The target is the phosphoesterase HXTX: MTRVAPQAALIVPVREAEPVVGELRQRYDAAAAIGVPAHITLLYPFVSPNEIVEKDLRKLKAIAKQTTAFEFWLSGVGRFTDTVYLQPSPSAPFISLIKAFVDAFPDYPPYGGLHTGSIPHLTVARESEPEALERIEDEVRLLMAKQRVIQCYCNSFALIVNTEGRWVTQQRFSLIESETNGN

The starting design is a 91-residue minibinder: RRILQMTFEGEKGGMSLTLSVVFDLDDDGRVSHVTPIDPYASGRQLTPEERAEFRRRVREFLRSGPSLDELIEFIAEFVDEVLERRIERAR

Computed backbone of the complex, before any changes:
């Protein structure tokens, strides 16, 4: 018997992308309209909100405390069948995080974004009509040609949940800060 | 713009189906549009033919002015019907 299932995901919110692609995301990606910030998905689907226990949260905290915060940038534009996205560089820190979550939660293999052996990505648009998607891709490429690069800093990941039709952040997990100095 | 996203999960006879939908709400809080979306790329989603059937049947059902709860039940029944048909064709 089919039922409505509450959902959870692990994401890196990318605040620096909001002023650049936020309006495009509102127009072309329903995720923006239902509460998901500009983001790179680490694991989706995750443990249902109804089934998350303290052990799960301790695993998330442990992964955060074993991960050093890192810089990355967005400049490359790519596409999947129905998606236009920005590519993070370097991608290796995201791949390492994703692997840590997959290893810690083996019952939740990635199906969204990384089941194919994995390109971390920031979705800008989803569109099922190929010609419309191509026009959106052209729009995104023009925008990024003018922007050139978005300099970003990953210092946390978030557990987001959708229990009532919209996504909300349930908890943020801070990574280890690198020592910074002005020398 | 007021929208909701809900995910419907069905499982029967060793088969599963996941359907995510976006509900657009009007100013009165009633649903004006229902759009199926793919939660992830897999064989556990509607085929293009089933998606077209969904759009057609939902559009017709919306003309009766259903509540959100009535739409939820309608969509759940649609998913169950699709699963039953797939199971019968696999035999």

The binder's first strand pairs with the target's N-terminal segment, binder Thr7 and Glu9 making backbone hydrogen bonds with target Ala5 and Arg3. The same strand reaches a target helix at Ile34 and a target loop at Gly165. Elsewhere, binder Tyr40 rests on target Tyr44 and Tyr111, and the binder's second helix covers target Thr2.

All structures and binding outcomes here are model predictions, so experiments might disagree. Each design adds mutations to the best so far, the incumbent.

The predicted effect of Q5T/P39W on binding is severely detrimental. Binder Gln5 lies against target Ile34 and bonds through its backbone to target Asn162 and Gly165, while binder Pro39 only grazes target Tyr44. The variant cannot be placed reliably, and neither mutation can be blamed alone.

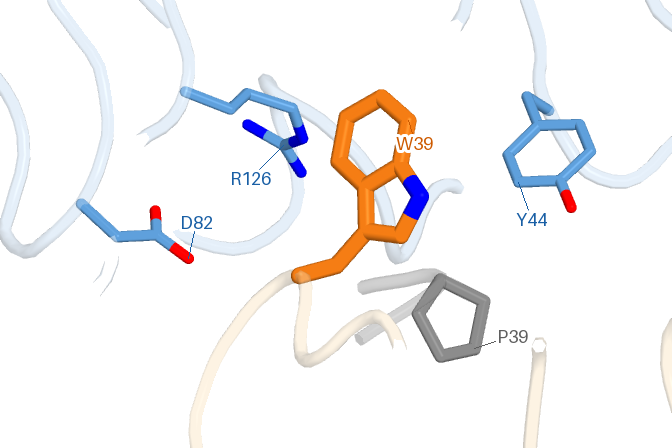
P39W overlaid on the earlier pose, with the old side chain gray, the new one orange, and target Tyr44, Asp82 and Arg126 blue. Dashes in these pictures mark polar contacts in a single prediction; a bond that most other predictions lack is treated as absent in the text.

With I3V/L4V/A41S present, the binder's hold is expected to stay about the same. Binder Val3 loses target Ala30 but keeps Ala33 and Ile34, binder Val4 still meets target Gly165, and binder Ser41 remains marginal. Shorter hydrophobic side chains seem tolerated early in the strand, but the incumbent stays.

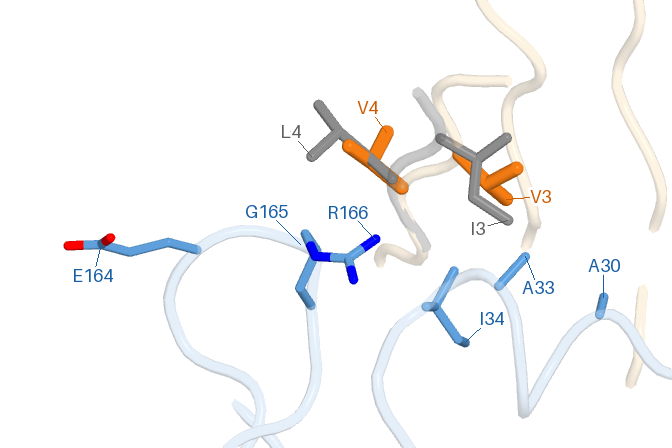
I3V/L4V beside target Ala30, Ala33, Ile34 and Gly165.

The Q5Y/E9K variant looks, as modelled, like a far worse binder than the incumbent. No dependable pose emerges. A ring might crowd target Ile34, and lysine cannot accept a hydrogen bond from target Gln7 as glutamate can, but both explanations are conjecture.

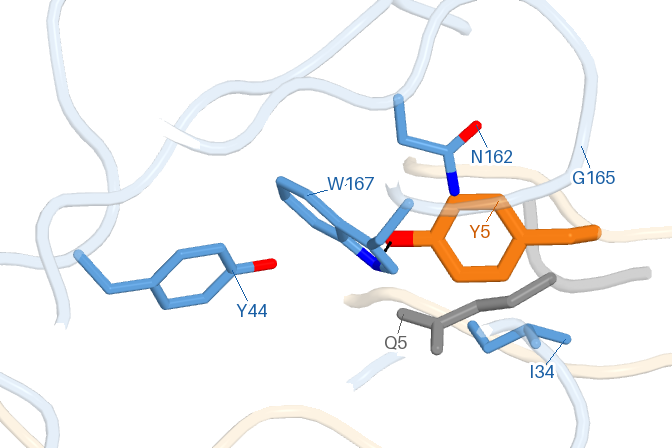
Q5Y near target Ile34, Asn162, Gly165 and Trp167.

The prediction for E9Q/A76T puts its effect on binding at roughly nil. Binder Gln9 keeps its contacts with target Arg3 and Ala5 but loses the hydrogen bond to target Gln7, suggesting that this bond is dispensable here. Binder Thr76 touches target Thr2, as alanine does.

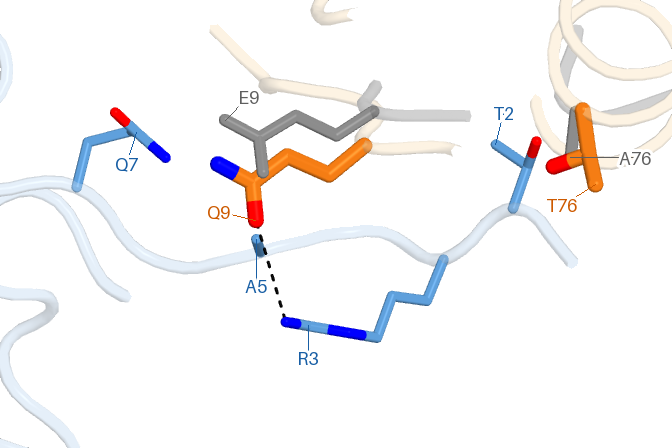
E9Q/A76T with target Thr2, Arg3, Ala5 and Gln7.

Benchmarked against the incumbent, T7S/Y40M ranks lower for predicted binding. Binder Ser7 gains a hydrogen bond to target Gln7 as binder Glu9 loses its own. Binder Met40 reaches target Tyr44 but not Tyr111, so a broad ring may bridge these aromatics better than a flexible chain.

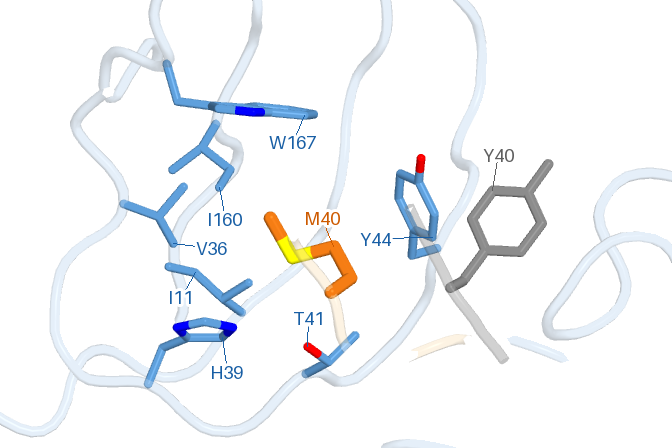
Y40M near target His39, Tyr44 and Trp167, with the old binder overlaid on the new pose.

The computed effect of M6L/K12L/G43P on binding is favorable, and this design becomes the incumbent. Binder Leu6 replaces methionine against target Val4, position 12 still has no steady contact, and binder Pro43 now brushes target Leu114. Binder Val22 also gains target Ala30. Proline may stiffen the loop, but these modest changes do not single out a cause.

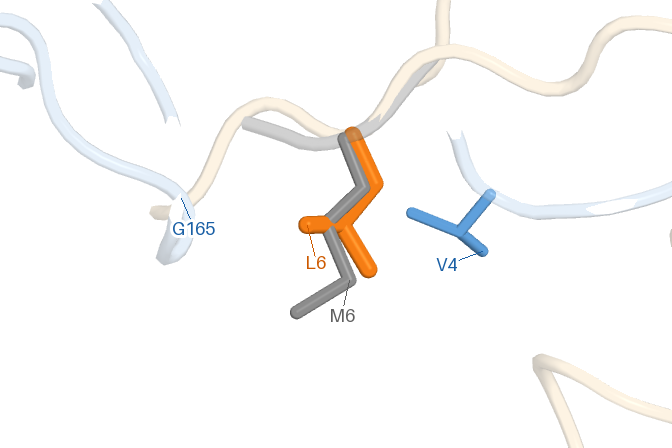
M6L beside target Val4 and Gly165.

Provided E9W/S20W is present, the binder's hold is predicted to loosen. Binder Trp20, replacing a marginal serine in the second strand, hydrogen-bonds to target Tyr44 and packs against it and Trp167. However, binder Trp9 gives up target Ala5 and Gln7, and binder Val22 leaves target Ala30. The added aromatic surface apparently fails to compensate.

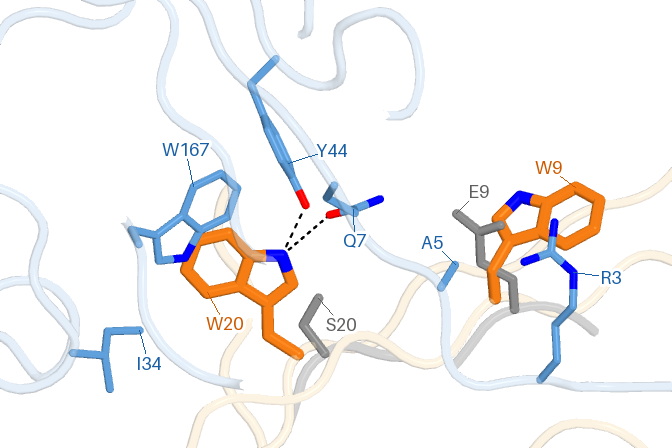
E9W/S20W with target Arg3, Ala5, Gln7, Tyr44 and Trp167.

In the model, D38P/P43A looks like neither a better nor a worse binder than the incumbent. Binder Pro38 gains a faint touch on target Asp82, while binder Ala43 loses one on target Leu114. Both loop positions are peripheral in this pose, which may explain the indifference.

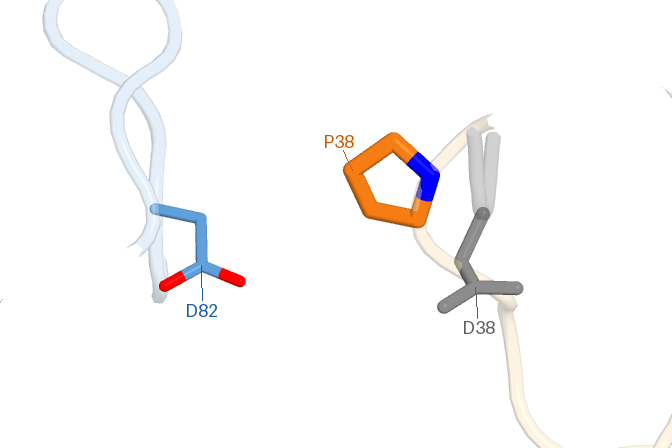
D38P beside target Asp82.

The prediction for A41P/P43V marks its effect on binding as favorable, and both mutations carry forward. Where each position only skims target Leu114 beforehand, binder Pro41 now sits against target Phe80 and Tyr111, and binder Val43 against target Leu114. Binder Tyr40 also reaches that leucine, and the backbone of binder Asp38 bonds to target Arg126. Compact nonpolar side chains seem to seat the loop on this hydrophobic patch, even though binder Asp38 now approaches the like-charged target Asp82.

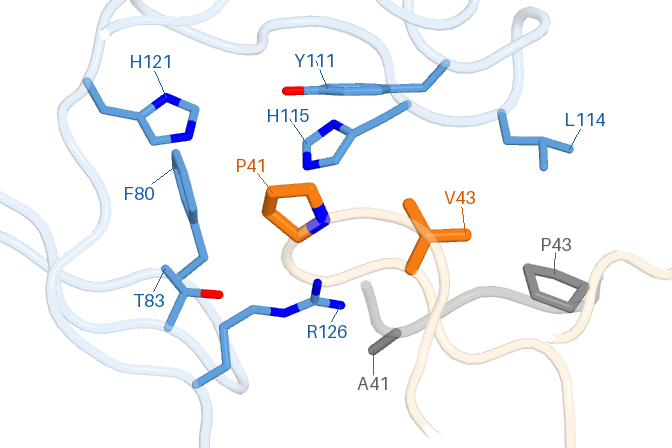
A41P/P43V near target Phe80, Tyr111 and Leu114, with the old binder overlaid on the new pose.

Set against this incumbent, E9R/R44F ranks lower for computed binding. Binder Arg9 keeps its backbone pairing but loses target Ala5 and Gln7. In the loop, binder Phe44 trades a salt bridge with target Asp82 for packing on Thr81 and Asp82, plausibly a poor exchange on so polar a surface.

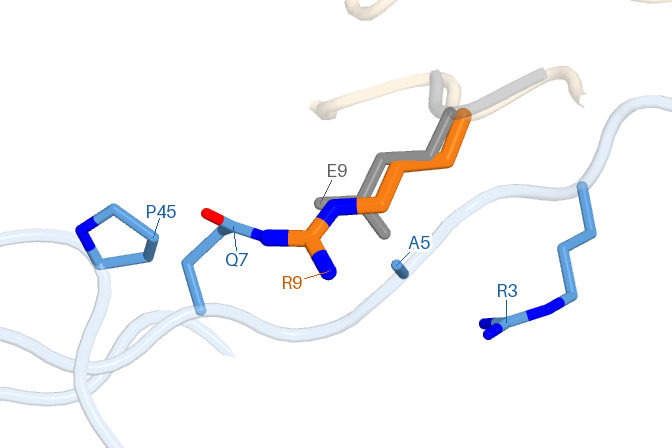
E9R with target Arg3, Ala5 and Gln7.

The modelled effect of E9L/D38W on binding is detrimental. Binder Leu9 still covers target Ala5 but cannot hydrogen-bond to target Gln7. Binder positions 38 and 40 both lose backbone bonds to target Arg126, and the loop sheds some packing on target Phe80 and Leu114, suggesting that tryptophan unsettles it.

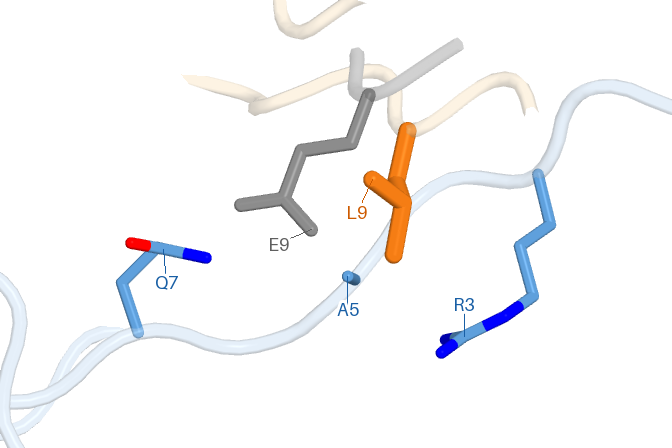
E9L beside target Arg3, Ala5 and Gln7.

With I3K/Q5L in place, the binder's hold is expected to tighten, making this the incumbent. Binder Lys3 gives up target Ile34 but keeps Ala33 and a backbone bond to Arg166. Binder Leu5 preserves glutamine's backbone bonds while offering target Ile34 a nonpolar partner, probably a better match. Farther off, binder Pro41 gains packing and a backbone bond with target His115, though other loop contacts lapse. The credit belongs to the pair.

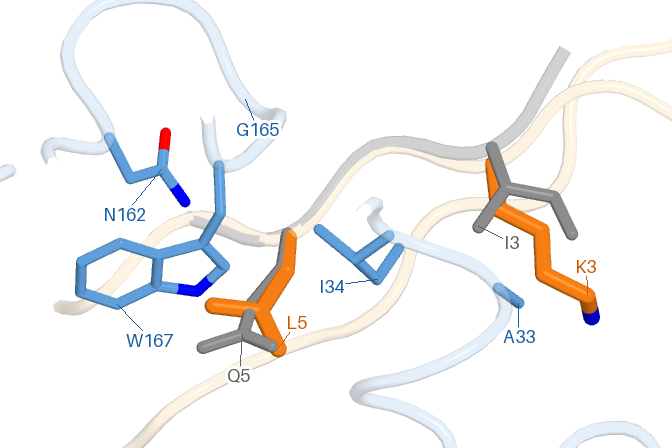
I3K/Q5L near target Ala33, Ile34, Asn162 and Gly165.

The K3H/V43E variant looks like a far worse binder than the incumbent in the prediction. Binder His3 retains lysine's contacts, but binder Glu43 keeps only target Leu114, and both it and binder Pro41 lose target His115. A carboxylate on this hydrophobic patch is the likelier culprit, although no design isolates it.

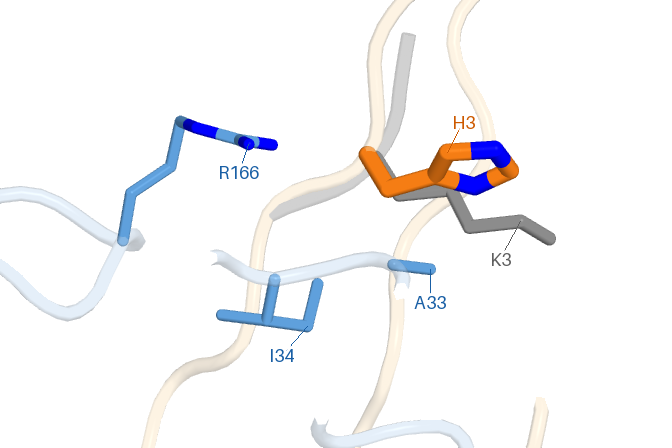
K3H with target Ala33, Ile34 and Arg166.

The prediction for L4K/F8Q/Q45W gives its effect on binding as strongly unfavorable. In the incumbent, binder Leu4 covers target Gly165, binder Phe8 covers target Thr2 and Val4, and binder Gln45 is peripheral. Making two strand residues polar may strip away useful packing, but there is no trustworthy pose to inspect.

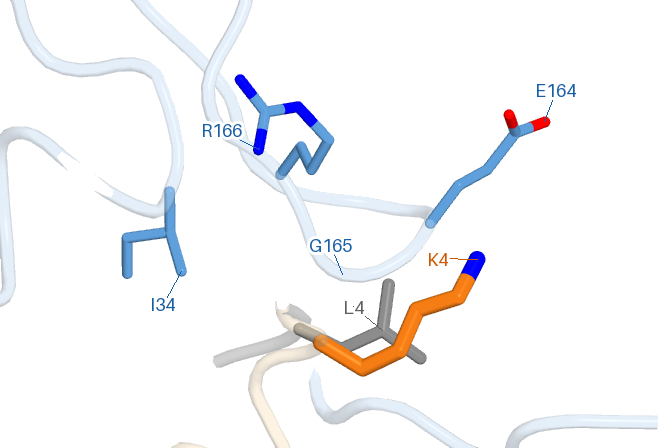
L4K near target Glu164, Gly165 and Arg166.

Compared with the incumbent, L6P/P39D ranks far lower for predicted binding, and its placement is uncertain. Binder Leu6 normally meets target Val4, and proline, lacking a backbone NH, may disrupt that strand. Binder Pro39 hardly contacts the target, yet replacing it could reshape the loop.

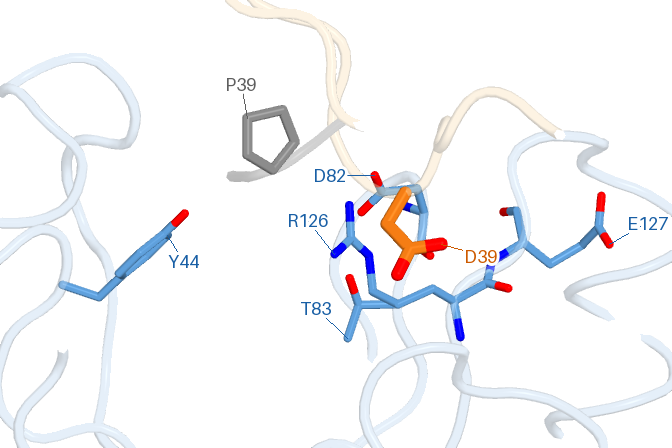
P39D overlaid on the earlier pose, near target Tyr44, Asp82 and Arg126.

The expected effect of F8M/E9R/Y40N on binding is sharply detrimental, with no convincing complex. The mutations alter the strand facing the target's N-terminus and remove the ring that spans target Tyr44, Pro45, Tyr111 and Leu114. Both regions may weaken together.

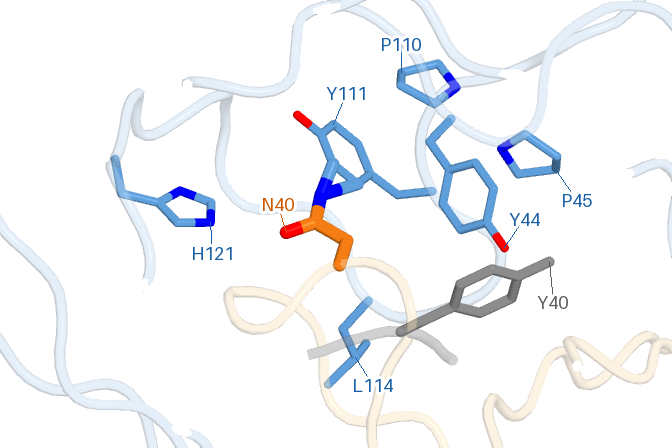
Y40N among target Tyr44, Pro45, Tyr111 and Leu114.

Provided G10Y/D38E is present, the modelled hold loosens greatly. Binder Tyr10 packs against target Met1 and Thr2, where glycine scarcely reaches, and binder Glu38 keeps the backbone bond to target Arg126. Yet binder Pro41 loses target His115, and binder Ser42 its bond to target Thr81. These losses may matter, but they do not clearly explain so large a drop.

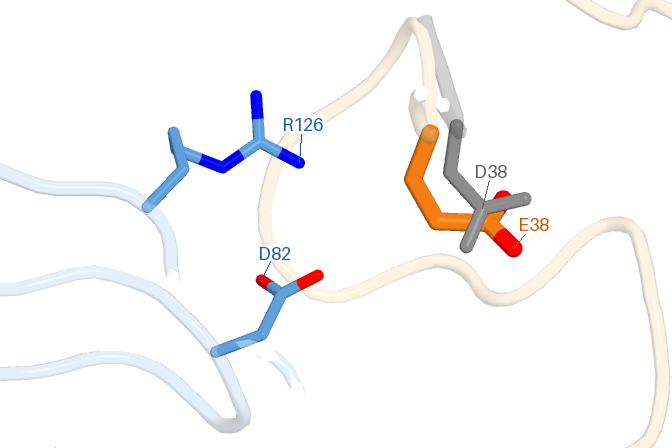
D38E with target Asp82 and Arg126.

As computed, L5R/V43A looks like a much poorer binder than the incumbent, and it finds no reliable pose. Arginine would bring charge to target Ile34, while alanine offers target Leu114 and His115 less surface than valine. Either change could contribute.

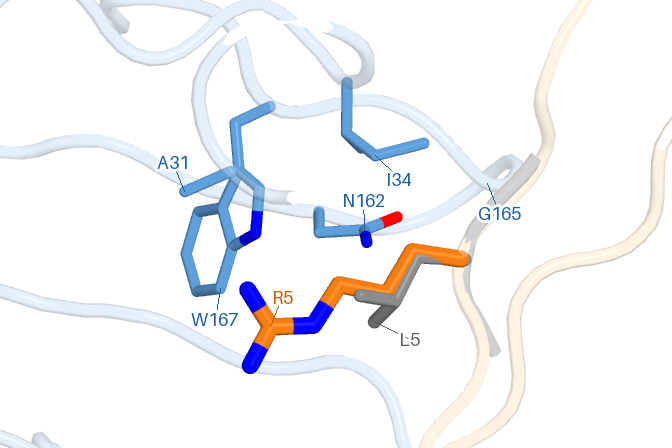
L5R overlaid on the earlier pose, near target Ile34, Asn162 and Trp167.

The best design overall carries I3K/Q5L/M6L/K12L/A41P/G43V and is predicted to bind far better than the start: RRKLLLTFEGELGGMSLTLSVVFDLDDDGRVSHVTPIDPYPSVRQLTPEERAEFRRRVREFLRSGPSLDELIEFIAEFVDEVLERRIERAR

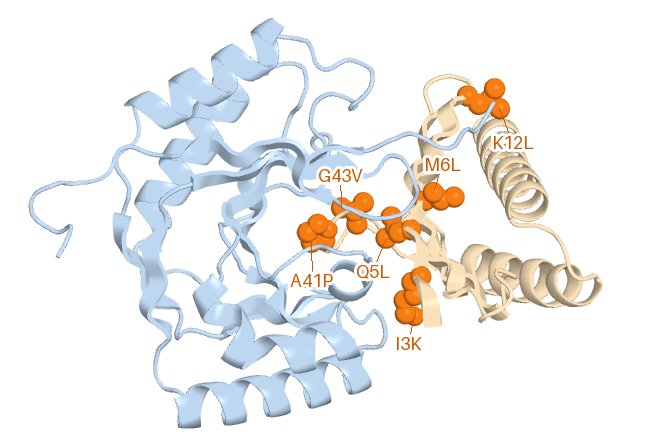
The whole final complex, with the target pale blue, the binder pale orange, and side chains that differ from the start as orange spheres.

The predictions favor a binder that grips this target with both a strand and a loop. The strand, binder positions 3 to 9, supplies backbone hydrogen bonds and nonpolar packing: leucine at 5 for target Ile34, leucine at 6 for target Val4, and phenylalanine at 8 for target Thr2 and Val4. Position 3 is more permissive, while position 9 fares best as glutamate or glutamine. Binder Ala76, Val79 and Asp80 add helical support around target Thr2.

In the binder's loop, the favored residues are an aromatic Tyr40 against target Tyr44 and Tyr111, and compact nonpolar Pro41 and Val43 on the patch formed by target Phe80, Leu114 and His115. Binder Asp38 and Ser42 add hydrogen bonds. Although mutations are only ever tested in groups, the predictions argue against proline within the strand, charge at 5 or 43, large hydrophobic or positive residues at 9, and loss of the rings at 8 and 40. Bulky additions also fare poorly when their new contacts come at the expense of existing ones.